The target is a bacterial protein annotated as a prokaryotic glutathione synthetase ATP-binding domain-containing protein.

Target sequence: MLQEYLEAAQEGDVRVLMLGGEYLGAYQRRPSPDDIRANIQAGATAHAVTLSDEQHQLLRKIGPQLMADGLHFVGLDLIGNKLLEVNVLNPGGITNINRLNRKKLEKKVLDYVERLVAERHAKHSELELRLSRLAELRQHLDGAH

Starting binder: MTLREFVLELFKLGISFPLMVLIFEADKNKDGILTKKEIAEFPELFKENGNDEDYKIAKEWLESQ

Folding the sequences together gives this model.
Amino acid sequence: MLQEYLEAAQEGDVRVLMLGGEYLGAYQRRPSPDDIRANIQAGATAHAVTLSDEQHQLLRKIGPQLMADGLHFVGLDLIGNKLLEVNVLNPGGITNINRLNRKKLEKKVLDYVERLVAERHAKHSELELRLSRLAELRQHLDGAH
Amino acid sequence: MTLREFVLELFKLGISFPLMVLIFEADKNKDGILTKKEIAEFPELFKENGNDEDYKIAKEWLESQ
């Protein structure tokens, strides 16, 4: 069990990008023969990958939790069917996913950001209106003394 | 340049998602077009509201222009 996990880690990991709690894309990182670390900076190579049904089931469980925590765009590192790490600040990999899968995923990310900002603006304006109406009602009640 | 083009360039350099949101929220005119003054002010905005990596990316991009 732990030893099987460690042996799987030597074959590399899968970087998954999630957007809005949903699967966006993935690629596999494989260690170089000269280095046991599984990352591109240490000479690892990037490869196309197709996620298993079990991996997709894992992502469907994780996605709602990400949205509950307000994490709109994250990188997940998987070893087999196990989540190893969540990268929330500056997740990388979109360039590799685009190249390996012949996609242009940055458009989806930008469209999502624009929608998010528009939704926040609409909610903020509504709250300001509600607070203004409550302030007017308070003034009216105070003046009735 | 357009606000979307600016954010796309920074995203390719690796800026954070929260900073992308902040940049779109900072367009007070909502015209989607950045002036030279607005562009020059973004490193300071990033310093106050971003992380160190975001600030570094913004400064290097601005200096490359």
């Amino acid at each position: 069990m732990l030893q099987e996990y460690l042996e799987a880690a030597q074959e590399g990991d899968v970087r998954v990008l999630m957007l809005g709690g949903e699967y966006l894309g993935a690629y596999q990182r494989r260690p170089s023969p000269d280095d046991i670390r599984a990352n591109i900076q240490a000479g690892a190579t990037a490869h196309a990958v197709t996620l298993s049904d079990e991996q997709h089931q894992l992502l469907r469980k994780i996605g709602p939790q990400l949205m509950a925590d307000g994490l709109h765009f994250v990188g997940l590192d998987l070893i087999g069917n196990k989540l190893l790490e969540v990268n929330v600040l500056n997740p990388g990999g979109i360039t590799n996913i685009n190249r390996l899968n012949r996609k242009k995923l940055e458009k989806k990310v930008l469209d999502y950001v624009e929608r998010l900002v528009a939704e926040r603006h609409a909610k903020h304006s509504e709250l300001e209106l509600r607070l203004s109406r409550l302030a007017e009602l308070r003034q009216h009640l105070d003046g009735a003394h | 340049m357009t606000l979307r083009e600016f954010v796309l360039e920074l995203f390719k350099l690796g800026i954070s998602f929260p900073l992308m949101v902040l940049i779109f929220e900072a367009d007070k005119n909502k015209d989607g077009i950045l002036t030279k003054k607005e562009i020059a002010e973004f490193p300071e905005l990033f310093k106050e509201n971003g992380n160190d990596e975001d600030y570094k990316i913004a400064k290097e991009w601005l200096e490359s222009q």

Every structure and every change in binding described here comes from computer prediction, with nothing measured in the lab.

## Step 1: F17G and E25R

We begin with F17G and E25R, and computed binding drops sharply. F17, on the binder's second helix, lies against the target's H72, F73, Y112, V113 and L116, while E25 forms a salt bridge with target R120. Glycine removes the ring, and arginine puts a positive charge where a negative one was paired. Either could be costly, but the variant cannot be placed reliably, so its contacts are unknown.

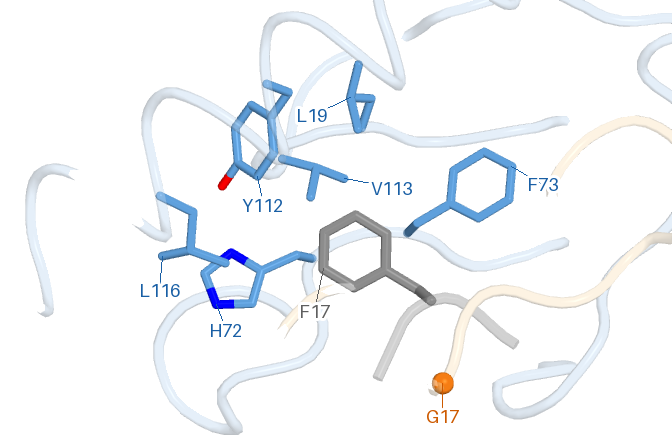
F17G, overlaid on the earlier pose near H72, F73, Y112, V113 and L116, with the old side chain gray, the new residue orange and target residues blue. The close-ups each come from a single predicted structure, whose polar contacts are dashed; the text goes by what most predictions agree on, which may be fewer bonds.

## Step 2: F11I and D54L

F11I with D54L is predicted to bind worse than the current lead, still the starting design. On the first helix, F11 reaches the target's F73, I94, E106 and V109. Isoleucine picks up L110 but loses F73 and I94, suggesting that greasiness alone is insufficient. Leucine at 54, on the fourth helix, gives up a hydrogen bond to target N90. The binder's G14 backbone also lets go of N90, and the E25 salt bridge disappears.

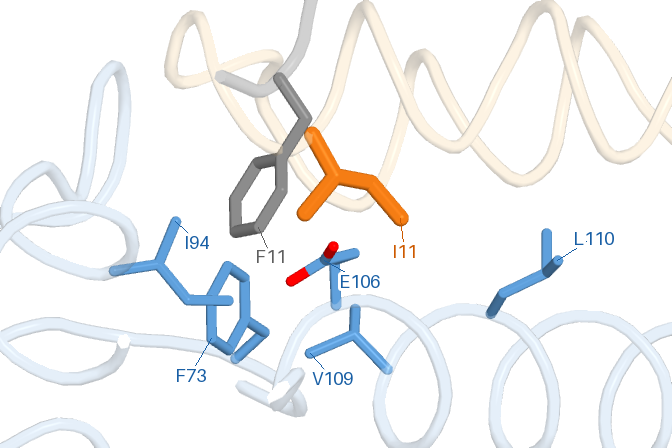
F11I beside target F73, I94, E106, V109 and L110.

## Step 3: F24H and E25I

Predicted affinity decreases with F24H and E25I. On the second helix, F24 covers L110, V113, E114 and V117 of a target helix; the smaller, more polar histidine keeps only the valines. Isoleucine at 25 still touches target V117 and R120, but has no charge for a salt bridge. Both losses plausibly contribute.

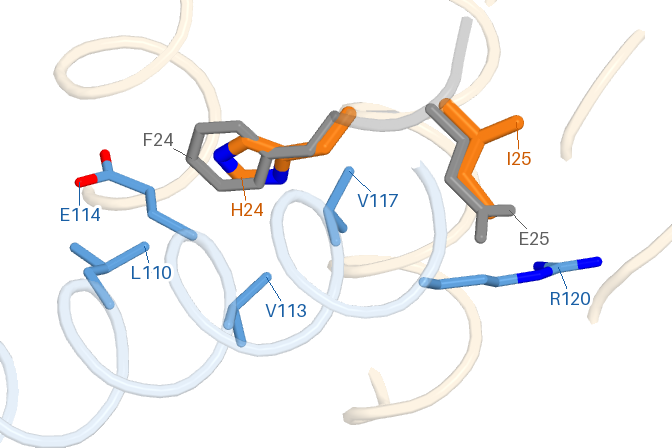
F24H and E25I with target L110, V113, E114, V117 and R120.

## Step 4: F17R and E53D

The pair F17R and E53D scores far below the current lead. Binder E53 only grazes target N90, and aspartate keeps its charge. The likelier culprit is arginine at 17, which brings a charge to a largely hydrophobic patch. With no dependable pose for the variant, that remains an inference.

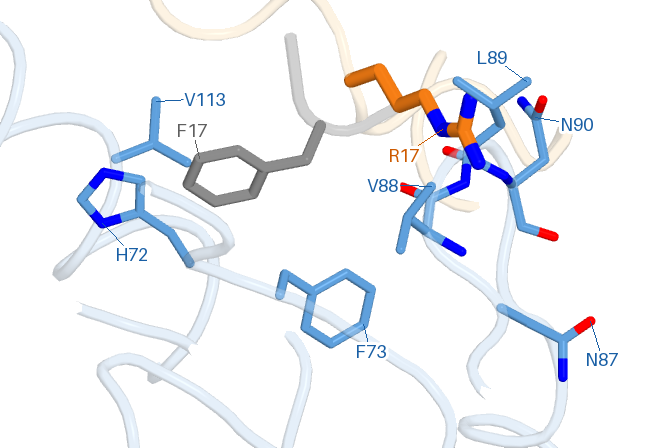
F17R, overlaid on the earlier pose, near target H72, F73, L89, N90 and V113.

## Step 5: F11R and M20F

F11R together with M20F is expected to reduce affinity greatly. Again the model finds no convincing arrangement. Arginine would be a poor match for the target's nonpolar F73, I94 and V109, even with E106 nearby. A rigid ring at 20 might also crowd target V113, where the flexible methionine rests.

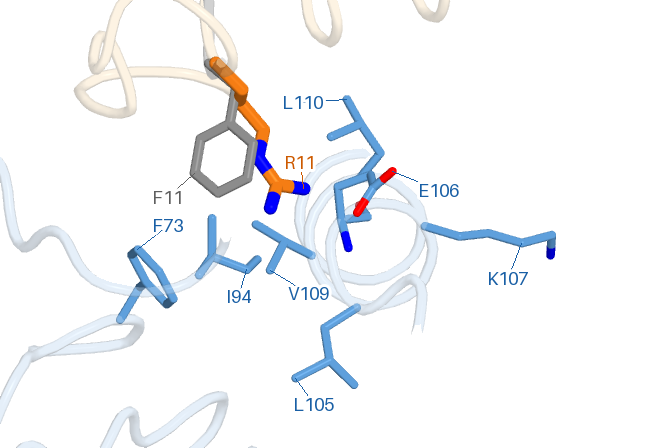
F11R, overlaid on the earlier pose, among target F73, I94, E106, V109 and L110.

## Step 6: F24L and D54Q

With F24L and D54Q, computed binding goes down. Leucine holds on to the target's V113, E114 and V117 but misses L110, and glutamine fails to maintain the hydrogen bond to N90. These fairly conservative mutations each give something up, and a new contact between binder F17 and target V109 apparently does not compensate.

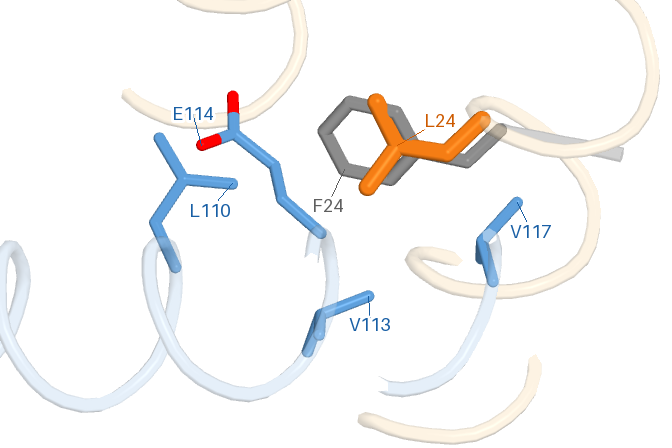
F24L facing target L110, V113, E114 and V117.

## Step 7: V21I and F24E

Next come V21I and F24E, and the variant is predicted to bind worse. Isoleucine settles against the target's V113, L116 and V117, which valine only brushed. But glutamate at 24 sets a negative charge beside target E114, and binder E25 loses its salt bridge. Repulsion may outweigh the extra packing.

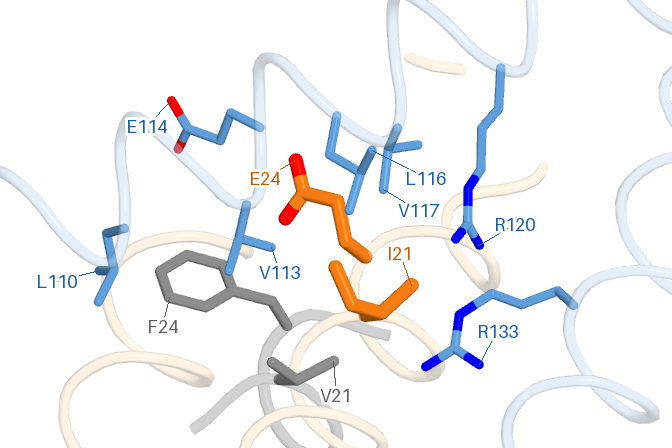
F24E and V21I with target V113, E114, L116, V117 and R120.

## Step 8: L22Q and F24Y

Predicted affinity increases with L22Q and F24Y, and both mutations are carried forward in a new lead. Tyrosine no longer packs against target L110, but it keeps a ring over V113 and V117 and adds a hydrogen bond to E114. A hydroxyl suits a spot where hydrophobic surface meets an acid. That is an appealing explanation, although Q22, which stays clear of the target, could help indirectly.

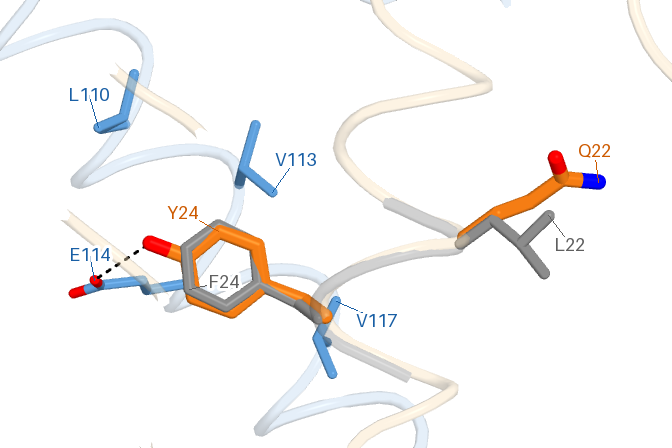
F24Y and L22Q, shown with target L110, V113, E114 and V117.

## Step 9: F11L and M20Y

F11L with M20Y scores below the current lead. Leucine touches the same target residues as F11, and tyrosine meets V113 as M20 does. Binder S16 even gains a hydrogen bond to the backbone of target L89. The contacts do not explain the drop; the side chains may simply fit less snugly.

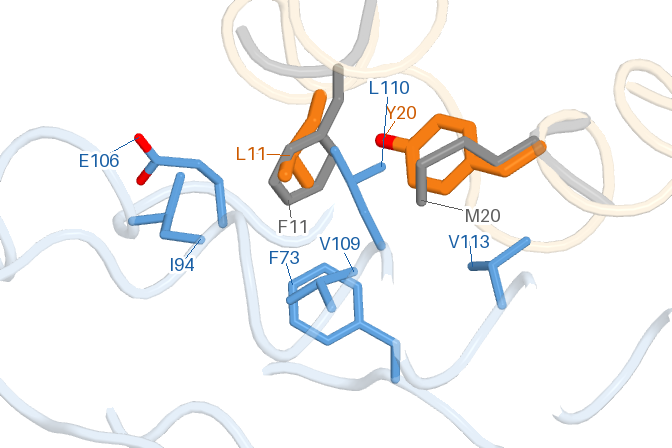
F11L and M20Y with target F73, I94, E106, V109 and V113.

## Step 10: L8E and L19A

Computed binding goes up with L8E and L19A, and this variant becomes the current lead. On the first helix, E8 keeps leucine's contact with target E106 and adds L110, although it brings like charges together. Binder K12 now meets E106, and M20 extends to V109. Position 19 has no lasting contact before or after. The helices may be sitting better, but we cannot credit either mutation alone.

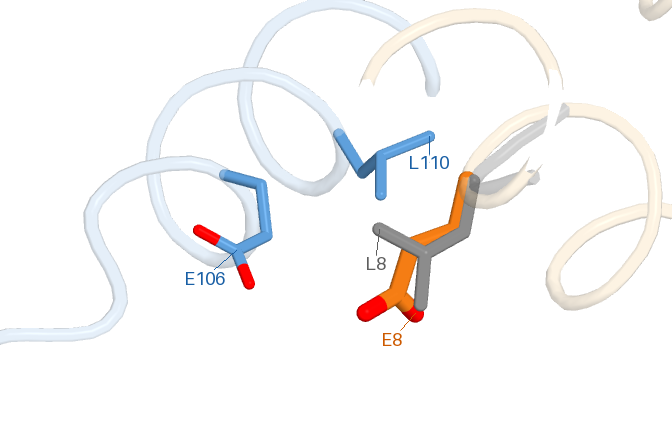
L8E next to target E106 and L110.

## Step 11: E8S and D54G

The combination of E8S and D54G is expected to reduce affinity. Serine is too short to do more than skim target L110, and glycine has no side chain to offer N90. Binder K12 loses E106, and M20 comes away from V109 and V113. Trimming these outer positions seems to loosen the packing between them.

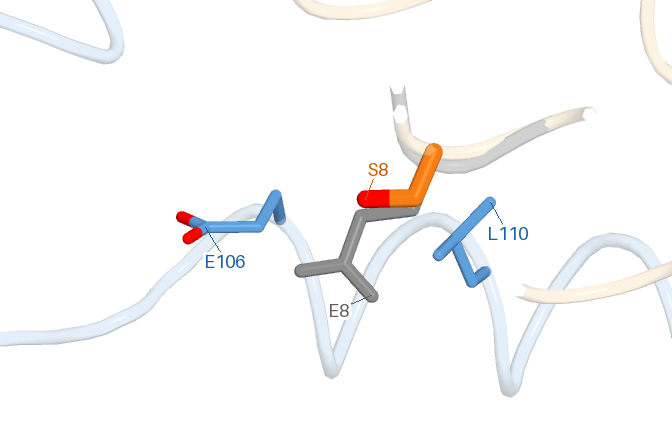
E8S near target E106 and L110.

## Step 12: Y24F and E25Q

Y24F and E25Q give a design that is predicted to bind worse. Both side chains keep their packing partners, but phenylalanine cannot hydrogen-bond to target E114, and neutral glutamine cannot form the salt bridge with R120. This supports a role for the polar contacts, without telling us which matters more.

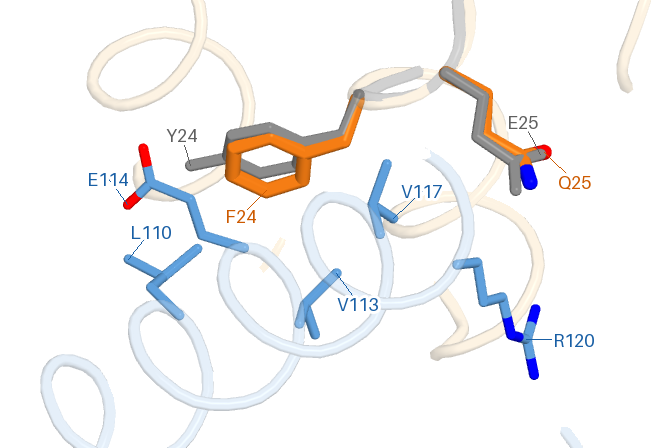
Y24F and E25Q opposite target V113, E114, V117 and R120.

## Step 13: N51T and E53L

Now N51T and E53L: predicted affinity decreases. In the current lead, N51, in a binder loop, hydrogen-bonds to N90 in a target loop. The shorter threonine makes only glancing contact with L89 and N90. Leucine at 53 leans on N90 just as glutamate does, so the missing hydrogen bond is the more visible cost.

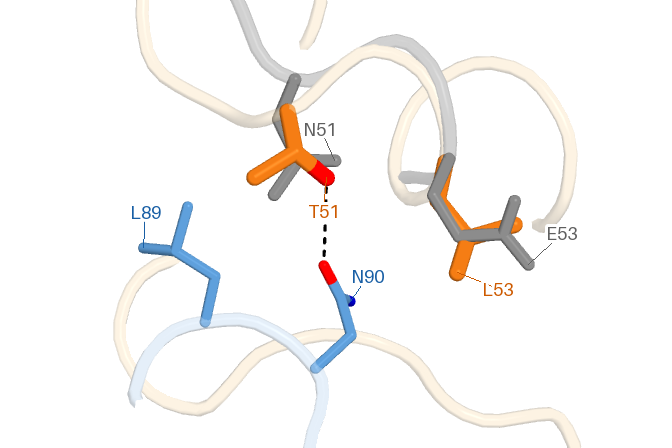
N51T and E53L beside target L89 and N90.

## Step 14: E8D and F11A

E8D paired with F11A scores below the current lead. Aspartate stays close to the negative charge of target E106 while losing glutamate's packing. Alanine leaves F73 and V109 and hardly reaches I94. Binder R4 and K12 gain hydrogen bonds involving backbone atoms, but these seem a poor trade for the ring.

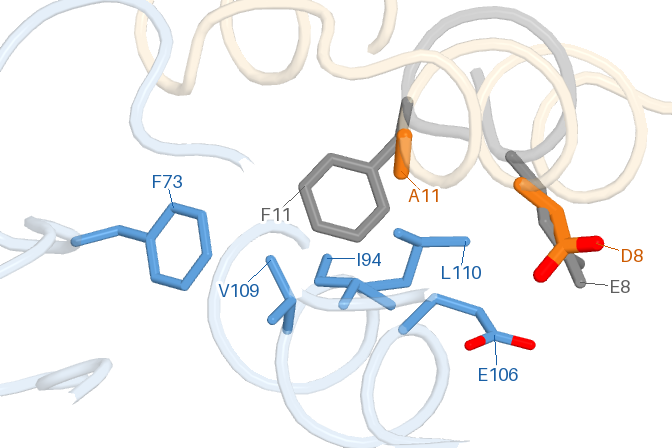
F11A and E8D with target F73, I94, E106, V109 and L110.

## Step 15: E8L and E63N

With E8L and E63N, computed binding is essentially unchanged, and the current lead stays. Leucine covers target E106 and L110 without the repulsion, while the K12 contact with E106 and the M20 contact with V109 fade. Position 63 is off the interface. So position 8 does not appear to need a charge, and L19A may have contributed to the gain in step 10.

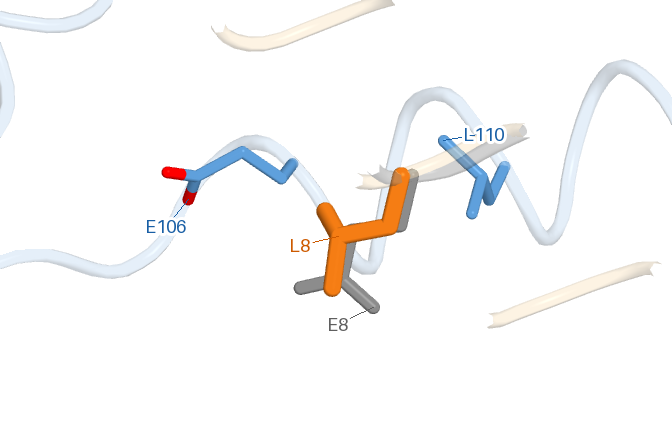
E8L against target E106 and L110.

## Step 16: F11W and Y24V

F11W and Y24V are together expected to reduce affinity. Tryptophan keeps all of phenylalanine's partners and adds target L110, but binder E8 and K12 leave E106, perhaps displaced by the larger ring. Valine at 24 retains the packing contacts without the hydrogen bond to E114. That loss could also account for the result.

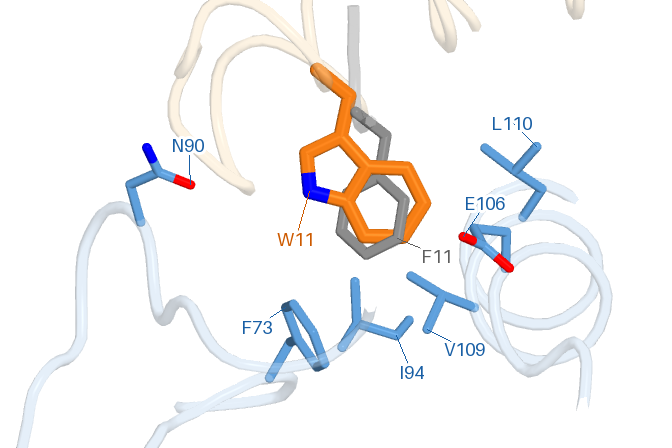
F11W among target F73, I94, E106, V109 and L110.

## Step 17: E8Q and M20Q

Computed binding falls with E8Q and M20Q. Glutamine at 8 removes the repulsion from target E106, but also the packing against it. At 20, glutamine keeps V113 and loses V109; its amide is probably less comfortable than methionine against these valines. Binder K12 also parts from E106, and N51 loses its hydrogen bond to N90.

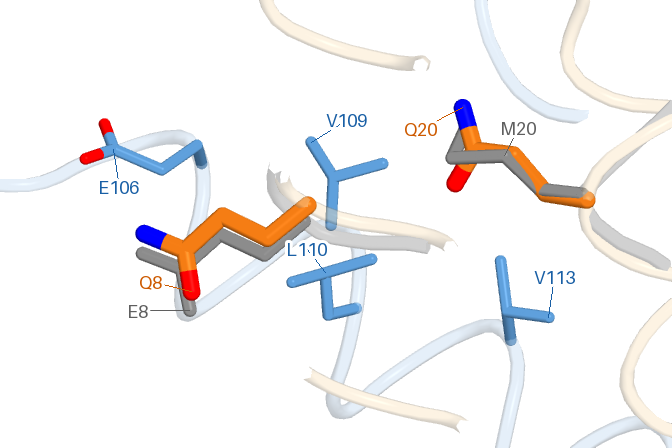
E8Q and M20Q with target E106, V109, L110 and V113.

## Step 18: R4E and Y24N

The variant carrying R4E and Y24N is predicted to bind worse. On the first helix, R4 rests on target L110 and forms salt bridges with D111 and E114. Glutamate pairs with K107 instead, but faces those acids with a like charge. Asparagine at 24 also loses contact with E114, so both mutations remove a favorable partner for that residue.

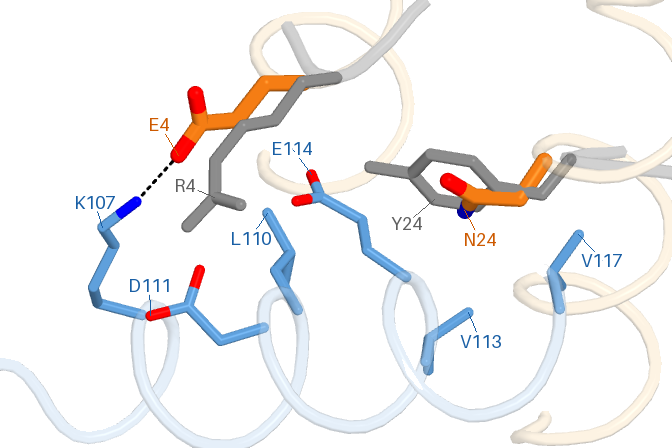
Y24N and R4E with target K107, L110, D111, V113, E114 and V117.

## Step 19: E8A and F11Y

Predicted affinity decreases with E8A and F11Y. Alanine loses target E106 and scarcely meets L110. Tyrosine keeps F73, I94 and E106 but loses V109, and its hydroxyl finds no hydrogen bond on the target. Binder F17 gains contacts, while K12, M20 and N51 each lose some, so the cause may be spread across the interface.

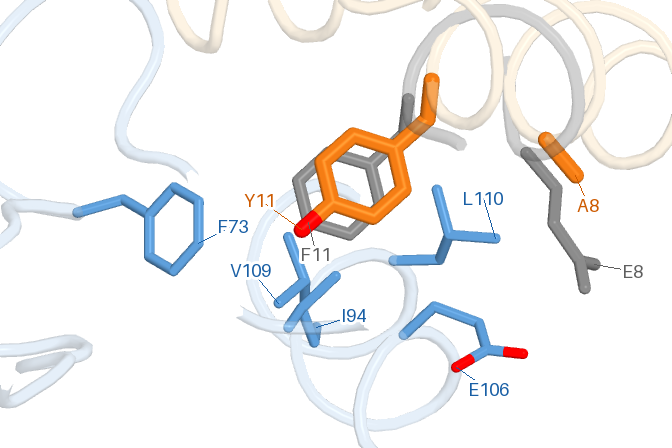
F11Y and E8A with target F73, I94, E106, V109 and L110.

## What this target wants from a binder

The best design overall comes from step 10 and carries L8E, L19A, L22Q and F24Y. It is predicted to bind far better than the start, with a confidently modelled interface.

Final binder: MTLREFVEELFKLGISFPAMVQIYEADKNKDGILTKKEIAEFPELFKENGNDEDYKIAKEWLESQ

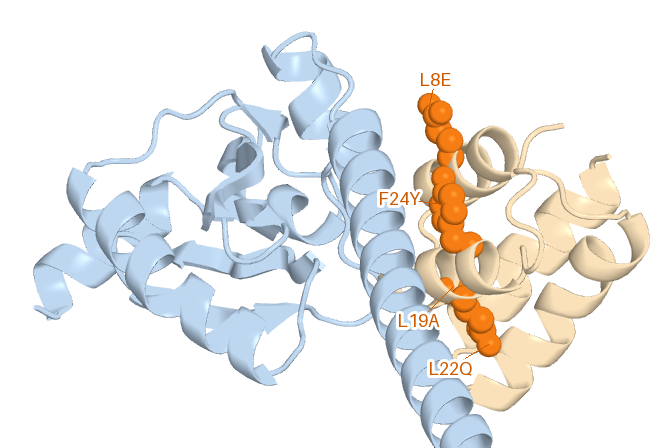
The final complex, with the target pale blue, the binder pale orange and the side chains that differ from the start as orange spheres.

Although mutations always came in pairs, the predictions favor a consistent pattern. At the center are phenylalanines at binder positions 11 and 17, covering the hydrophobic surface around the target's F73, I94, V109, V113 and L116, with a flexible methionine at 20 alongside. Position 8 appears to want enough side chain to pack against both E106 and L110, and glutamate or leucine will serve.

Around that center, the predictions favor matched polar groups: arginine at 4 for the target's D111 and E114, tyrosine at 24 to cover V113 and V117 while hydrogen-bonding to E114, and glutamate at 25 for R120. Target N90 is held by hydrogen bonds from the binder's G14 backbone, N51 and D54.

The predictions argue most strongly against arginine at 11 or 17 and glycine at 17. They also disfavor other replacements for F11, short side chains at 8, acids at 4 or 24, and giving up the polar contacts to E114, R120 or N90.